Student: The target is an ATPase with chaperone activity from Pseudorhodoferax: MEDPNQTIIPAAFMALYSANGRPTATRAHVEARHDLCEDMAAQMTTLCDSLEHRHDLSKEEVLRRCWMGLLQDGSGVEPPEANWVVARTAELLEWPQPAFLQPAA

The starting binder is a nanobody: EVQLVESGGGLVQPGGSLTLSCAASGFTSGLELMAWYRQAPGKKRELVAAIILNVFTEYMDSVKGRFTISRDNAKNSVYLQMNSLRAEDTAVYYCARLDLKTWRVDSWGQGTLVTVSS

Structure prediction before any mutation:
């Protein structure tokens, strides 16, 4: 439609912008949000490695604090995007997915 | 390259307060490791405070409880609130960006002078 070289967006990220099987935002908007979130996740992996070693924290606690930081106003991401960024960060680091991203029991 | 511009330095009496600002230009995601350093005459430049994501902060022992580092991602700015100032806080204060992996400074600001004197 607009750009024949569309960026591949992971299904889990697309799901943030879907309702009842239908998109809730334009493709261009979702692509821009995904680029920002993927870049943030990549930078966050470096941060998480550093913080684990410097602060002697468990992997889950490091991820939890980063997640809380992303939920603050002015972080640049919305809460569902923050969840995705942290999950993606854990995936890139090959760390266990943190329990706090699971639905409340 | 990120460029850093400090402001807010000046002369203040002991016990007083001062807010330093650091405006960064360039791309930021809010994940950058930012810090304030200071250098008193005849002394080594030393880390005062560091911040990431407004949830990870580090302070040198002598300033804990008196200084607060903060970040405004929308304004691309970092602040150092200095309260209960003492003569030994007299120094040139530098804003810095640190490499996330090594924690070594990769960009310095020009510095802003803080003088604490009666």
């Amino acid at each position: 439609m607009e750009d024949p070289n569309q960026t591949i967006i992971p299904a889990a990220f697309m799901a943030l912008y879907s309702a009842n099987g239908r998109p809730t935002a334009t493709r261009a908007h979702v692509e821009a949000r995904h680029d920002l979130c993927e870049d943030m996740a990549a930078q966050m992996t470096t941060l998480c490695d550093s913080l684990e070693h410097r602060h002697d924290l468990s992997k889950e606690e490091v991820l939890r604090r980063c997640w809380m930081g992303l939920l603050q106003d002015g972080s640049g991401v919305e809460p569902p995007e923050a969840n995705w960024v942290v999950a993606r960060t854990a995936e890139l680091l090959e760390w266990p997915q943190p329990a706090f991203l699971q639905p409340a029991a | 390259e990120v460029q850093l511009v400090e402001s807010g330095g000046g002369l203040v009496q002991p016990g007083g307060s001062l807010t330093l600002s650091c405006a960064a230009s360039g791309f930021t995601s809010g994940l950058e490791l930012m810090a304030w350093y200071r250098q008193a005459p005849g002394k080594k430049r030393e880390l005062v405070a560091a911040i990431i994501l407004n949830v990870f902060t580090e302070y040198m022992d002598s300033v804990k409880g008196r200084f607060t580092i903060s970040r405004d991602n929308a304004k691309n700015s970092v602040y150092l609130q200095m309260n209960s100032l003492r003569a030994e806080d007299t120094a040139v204060y530098y804003c810095a960006r640190l490499d996330l992996k090594t924690w070594r400074v990769d960009s310095w600001g020009q510095g802003t002078l803080v003088t604490v004197s009666s």

With residues numbered sequentially along each chain, not by an antibody scheme, how does it sit?

Tutor: It lies against a mostly helical surface. In the binder's CDR1, S29 hydrogen-bonds to target Q43, and L31 rests on M40, Q43 and M44. In CDR2, I52, L53, V55 and F56 cover target L47, L51, R65, C66 and G69, while E58 forms a salt bridge with R54 and a hydrogen bond to H55. Framework N73 bonds to the backbone of target G74, and W103 in CDR3 bonds to target S50 and leans on R54. All structures and effects here come from comparing computed models, not from measurement.

Student: The first candidate combines L31→D and L100→I. Binder L31 has that patch around target M40, while L100 in CDR3 only grazes Q43, T46 and S50. What happens?

Tutor: It is a poorer predicted binder, so the start remains the running best. No reliable pose emerges. A charged aspartate probably suits the methionine patch badly, but this pair cannot separate the two edits.

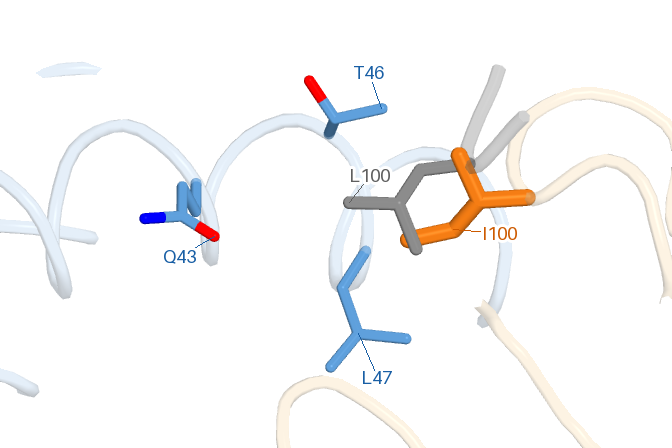
L100→I is shown near target Q43, T46 and L47, with the old side chain gray, the new one orange and target residues blue. In every panel, a dashed line is a polar contact in that particular model; the text follows the consensus of the predictions, so the two can differ.

Student: What about V55→T in CDR2, where valine touches target R65 and G69?

Tutor: The modelled interaction gets stronger, and the edit is carried forward. Threonine contacts target R65 and M68 and hydrogen-bonds to the R65 backbone, while binder F56 gains target V62. The likely advantage is a hydroxyl added with almost no change in size.

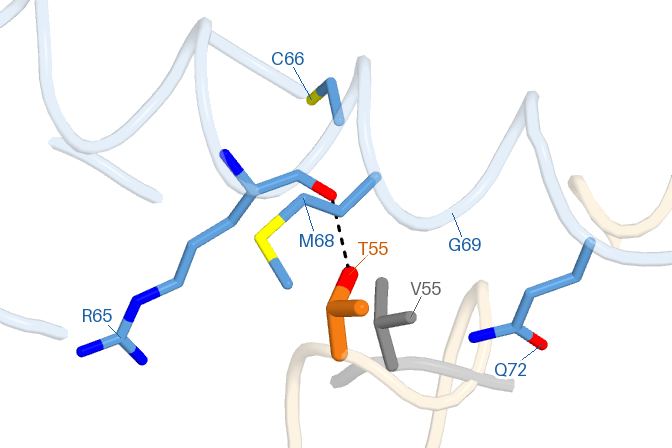
V55→T is shown with target R65, M68 and G69.

Student: And D106→L in CDR3? The aspartate has no lasting contact with the target.

Tutor: That is predicted to destabilize the complex. Leucine finds no partner either, and binder W103 loses its hydrogen bond to target S50. The effect may be indirect, through the shape of the loop.

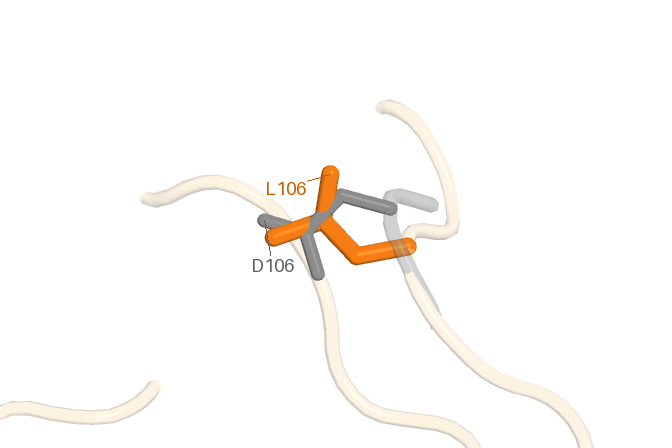
D106→L is shown, with no target residue close enough to draw.

Student: Suppose L31→H comes with L53→I. In the running best, L31 touches target Q43, and L53 touches C66 and G69.

Tutor: This candidate is predicted to bind much worse and cannot be placed with confidence. Histidine adds polarity and isoleucine branches closer to the backbone, so either might spoil a fit that suits leucine.

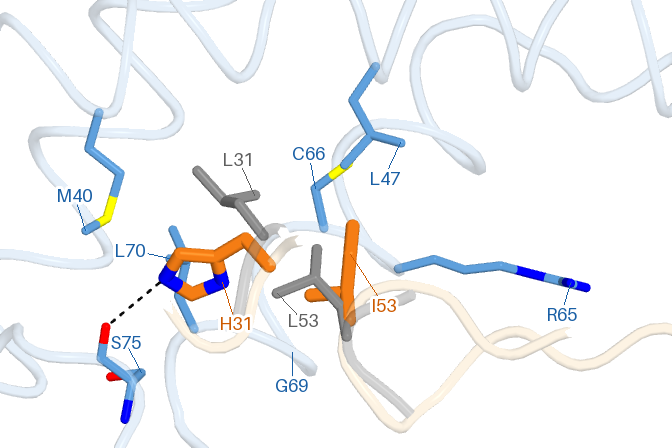
L31→H and L53→I are shown with target M40, L47, C66 and G69.

Student: N54 in CDR2 hydrogen-bonds to target Q72. How does N54→R fare?

Tutor: The modelled interaction gets weaker. Arginine still bonds to Q72 and also lies against it, so the contacts do not explain the decline.

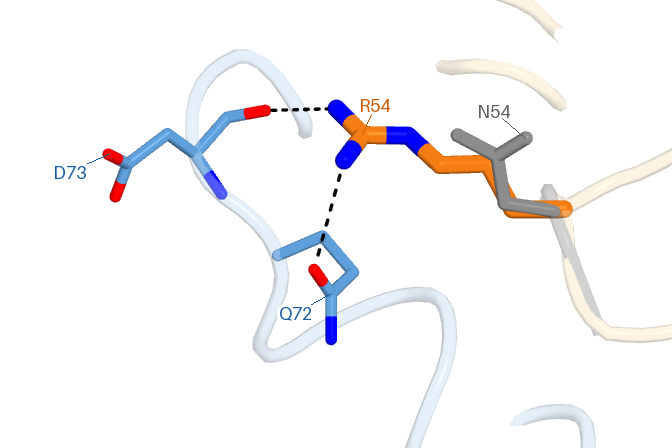
N54→R is shown beside target Q72 and D73.

Student: And N54→G, replacing that same partner of target Q72?

Tutor: It is predicted to bind worse than the running best. Glycine loses the hydrogen bond and hardly reaches Q72. Taken with arginine, this suggests that a compact polar side chain fits best here.

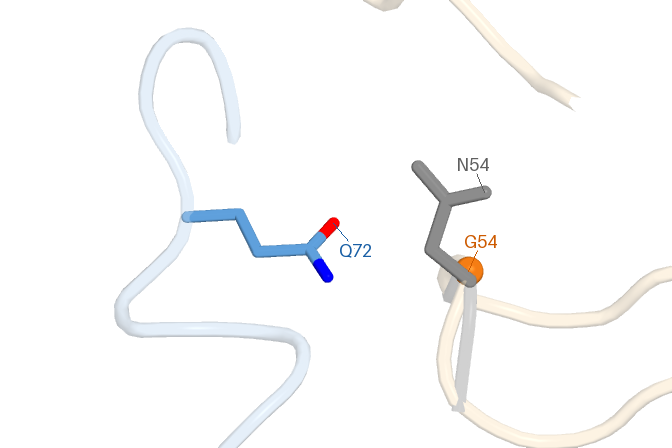
N54→G is shown beside target Q72.

Student: Next is L33→P in CDR1. The leucine makes no consistent target contact.

Tutor: This is a far better predicted binder, and it becomes the running best. Proline also stays off the target, but contacts appear elsewhere: binder I52 with target L51, binder N54 with Q72, and binder L100 with T46. Proline restricts the backbone, so it may hold the binding loops in a more favorable arrangement.

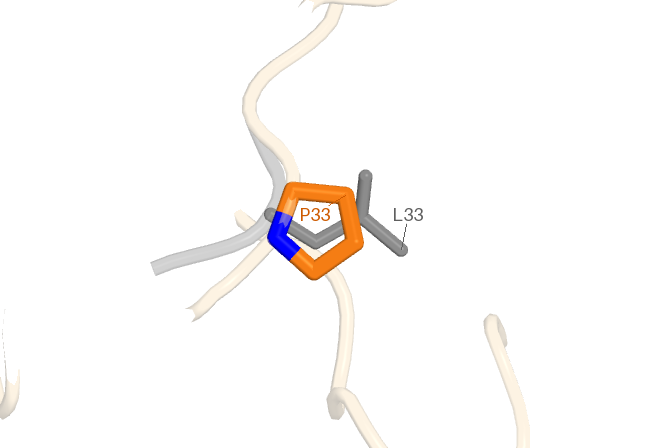
L33→P is shown, with no target residue within drawing range.

Student: What does L100→I do alone? Binder L100 now rests on target Q43 and T46.

Tutor: Predicted binding is about the same, so leucine stays. Isoleucine keeps Q43 and trades T46 for L47, which binder L53 also reaches. This tolerance points toward L31→D as the trouble in the first candidate, though the background has since changed.

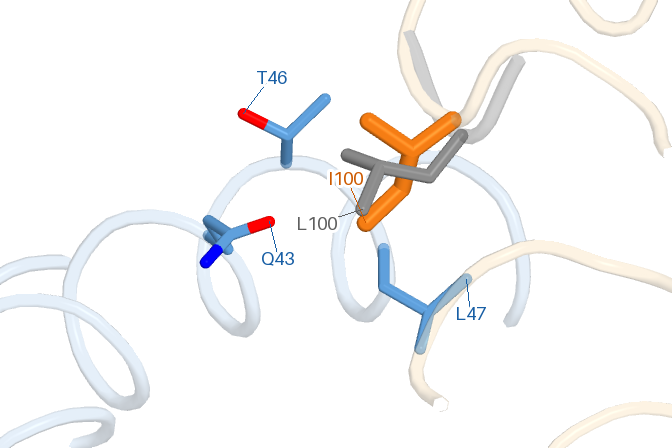
L100→I is shown with target Q43, T46 and L47.

Student: Now take N54→Q with W103→A. Binder N54 bonds to and touches target Q72, and W103 lies across S50, L51 and R54.

Tutor: The pair is predicted to destabilize the complex greatly. Glutamine touches Q72 without the hydrogen bond, and alanine has no steady contact. Binder L100 shifts from target T46 to L47, while binder K101 loses T46 and L53 loses G69. Removing the broad tryptophan ring is a plausible cause, but the glutamine may contribute.

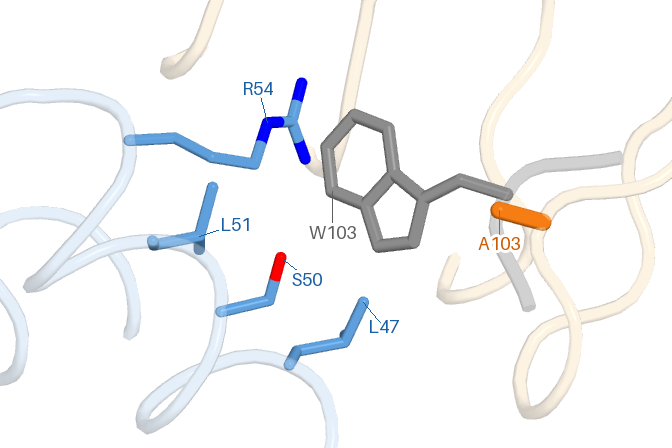
W103→A is shown with target L47, S50, L51 and R54.

Student: How about L53→W with W103→Q? The leucine sits on target C66 and G69, and the original tryptophan on S50, L51 and R54.

Tutor: The modelled interaction gets much weaker. Binder W53 spreads over target M44, L47, C48, L51, R65 and C66, with a backbone hydrogen bond to Q72. Binder Q103 touches L47 and bonds to R54. Elsewhere, binder L31 moves from target Q43 to L70 and S75, F56 loses C66, and N73 loses G74. The new bulk may displace its neighbors, or the missing ring at 103 may dominate. Either way, a residue touching more does not guarantee a better design.

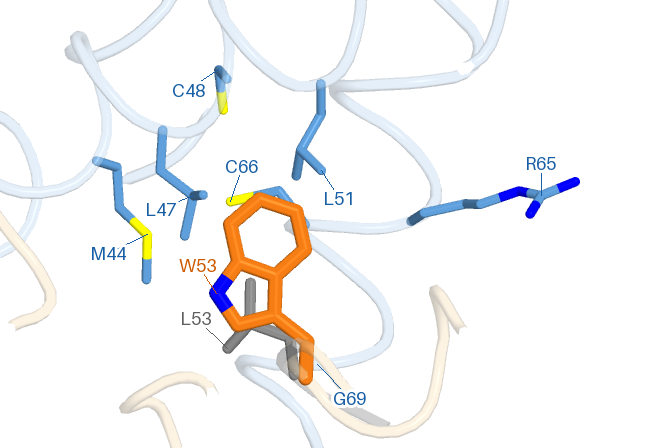
L53→W is shown among target M44, L47, C48, L51, R65 and C66.

Student: Another candidate pairs S29→G with F56→V. Binder S29 now just brushes target Q43, while F56 nestles among L51, H55, L57, V62, R65 and C66.

Tutor: It is a much poorer predicted binder. Glycine has no stable contact, and valine keeps L51, H55 and R65 but loses L57, V62 and C66. Binder L53 and L100 shift toward target L47. Valine is probably too short to fill the phenylalanine's pocket, although its effect is not isolated.

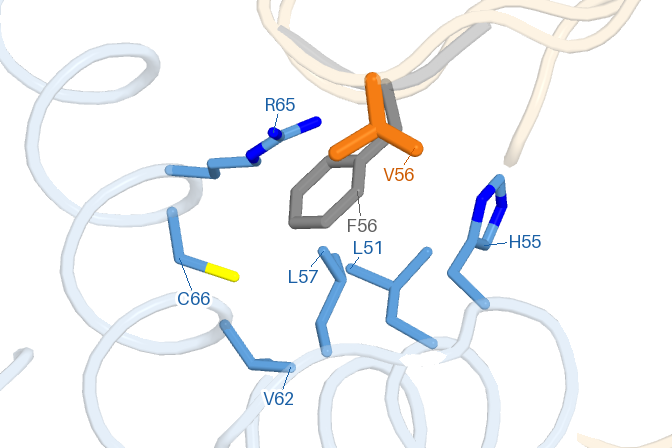
F56→V is shown with target L51, H55, L57, V62, R65 and C66.

Student: What about L53→S by itself, at the position touching target C66 and G69?

Tutor: It is predicted to bind far worse, with no trustworthy pose to inspect. This single edit shows that the position matters. Small, polar serine presumably cannot replace leucine's nonpolar surface against the helix.

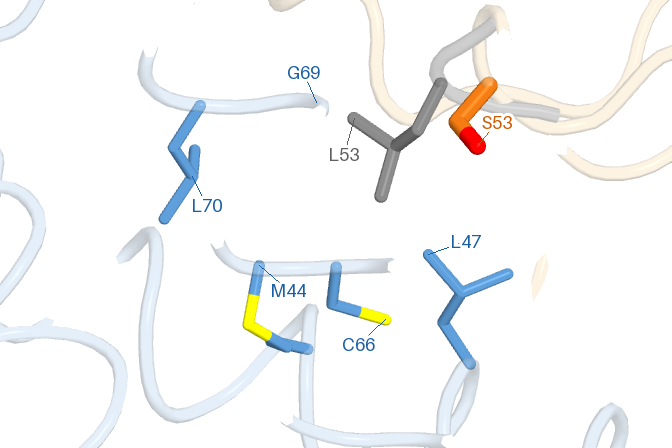
L53→S is shown with target M44, L47, C66, G69 and L70.

Student: And W103→I alone, replacing the ring over target S50, L51 and R54?

Tutor: The modelled interaction weakens sharply. Isoleucine makes no persistent contact, and binder L100 loses target T46. Being hydrophobic seems insufficient without tryptophan's reach and flat face.

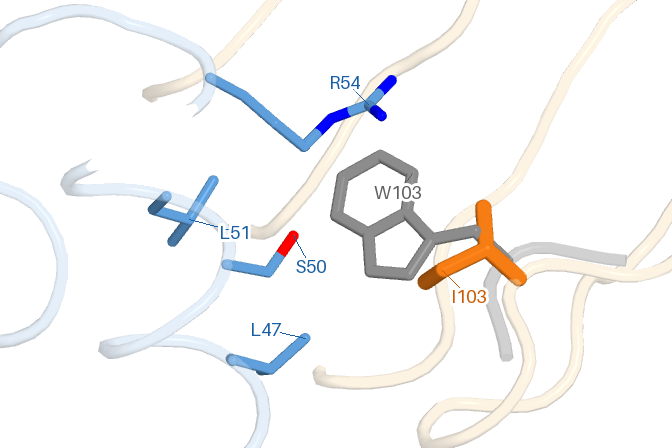
W103→I is shown with target L47, S50, L51 and R54.

Student: How does W103→S do against that same patch?

Tutor: It too is a far poorer predicted binder. Serine only skims target R54. Binder I52 loses target L51, and both L100 and K101 lose T46. The tryptophan appears to support neighboring contacts as well as making its own.

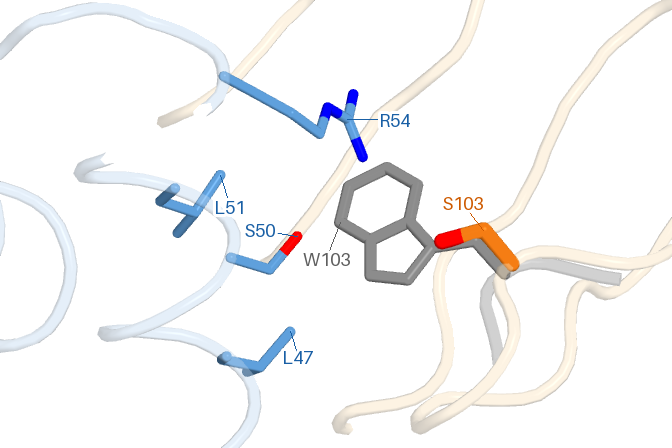
W103→S is shown facing target L47, S50, L51 and R54.

Student: Consider G30→V in CDR1 with I52→V in CDR2. The glycine has no regular target contact, and the isoleucine touches target L47 and L51.

Tutor: Together they are predicted to stabilize the complex, and both join the running best. Binder V30 reaches target S75, V52 keeps L47 and L51, and binder L31 gains L47. The added contact may help, or the smaller residue at 52 may let the surfaces settle together. Neither edit can take the credit alone.

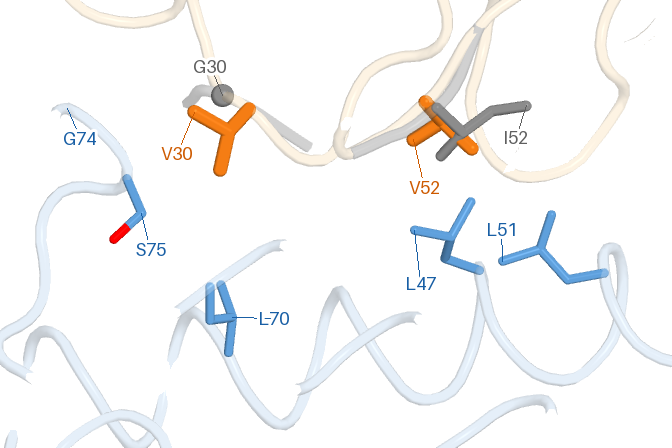
G30→V and I52→V are shown with target L47, L51 and S75.

Student: What of T55→N with W103→Q? Binder T55 bonds to the target R65 backbone and touches R65 and M68. W103 covers S50, L51 and R54 and now bonds to S50 again.

Tutor: This candidate is predicted to bind much worse. Asparagine keeps the backbone bond and the R65 contact but loses M68, and glutamine has no firm contact. Binder V52 loses target L51, L100 loses T46, and E58 loses its bond to H55. The other edits at 103 make the missing tryptophan the likelier cause, without clearing T55→N.

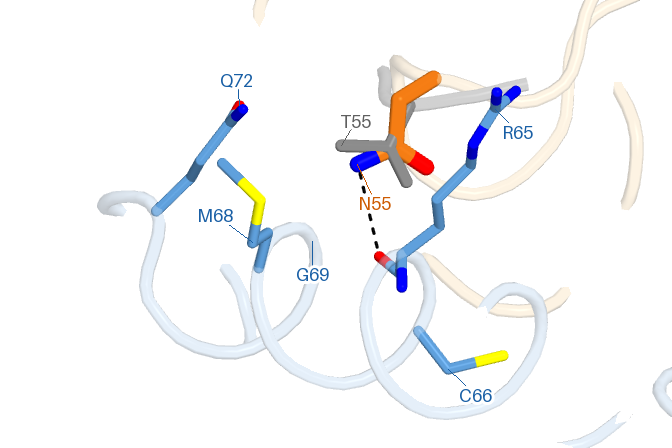
T55→N is shown with target R65, M68 and G69.

Student: And L100→I on this running best, where the leucine touches only target T46?

Tutor: The modelled interaction is essentially unchanged, and leucine is retained. Isoleucine exchanges T46 for target L47, apparently an even trade between similar side chains.

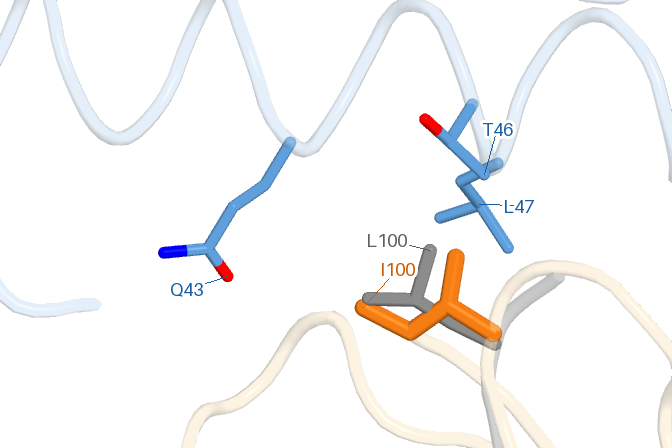
L100→I is shown beside target Q43, T46 and L47.

Student: Which design is best overall?

Tutor: The one carrying G30→V, L33→P, I52→V and V55→T. It is a far better predicted binder than the start, and its interface is modelled with confidence. Its sequence is: EVQLVESGGGLVQPGGSLTLSCAASGFTSVLEPMAWYRQAPGKKRELVAAIVLNTFTEYMDSVKGRFTISRDNAKNSVYLQMNSLRAEDTAVYYCARLDLKTWRVDSWGQGTLVTVSS

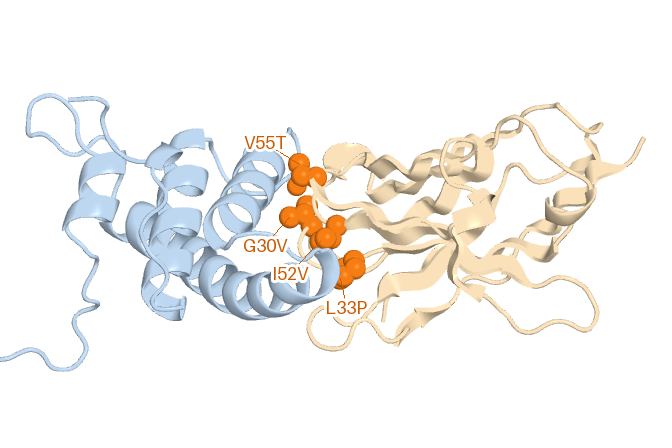
The whole final complex is shown with the target pale blue, the binder pale orange and the side chains that differ from the start as orange spheres.

Student: So what does this target want from a binder?

Tutor: The predictions favor nonpolar coverage of its helices. On the binder, that means tryptophan at 103 over target S50, L51 and R54, and leucine at 53 against C66 and G69. Paired edits also suggest keeping phenylalanine at 56 in the pocket around target V62 and leucine at 31 by M40 and M44, with valines at 30 and 52.

Around that core, they favor compact hydrogen-bonding residues: binder T55 for the target R65 backbone and N54 for Q72. Binder E58 pairs with target R54 and H55, though no edit tests it. Proline at 33 helps without a steady target contact, and position 100 accepts leucine or isoleucine.

They argue against shrinking the aromatic anchors, putting polar residues at 53 or probably 31, replacing N54 with arginine or glycine, and assuming that a residue off the interface, such as binder D106, is free to change.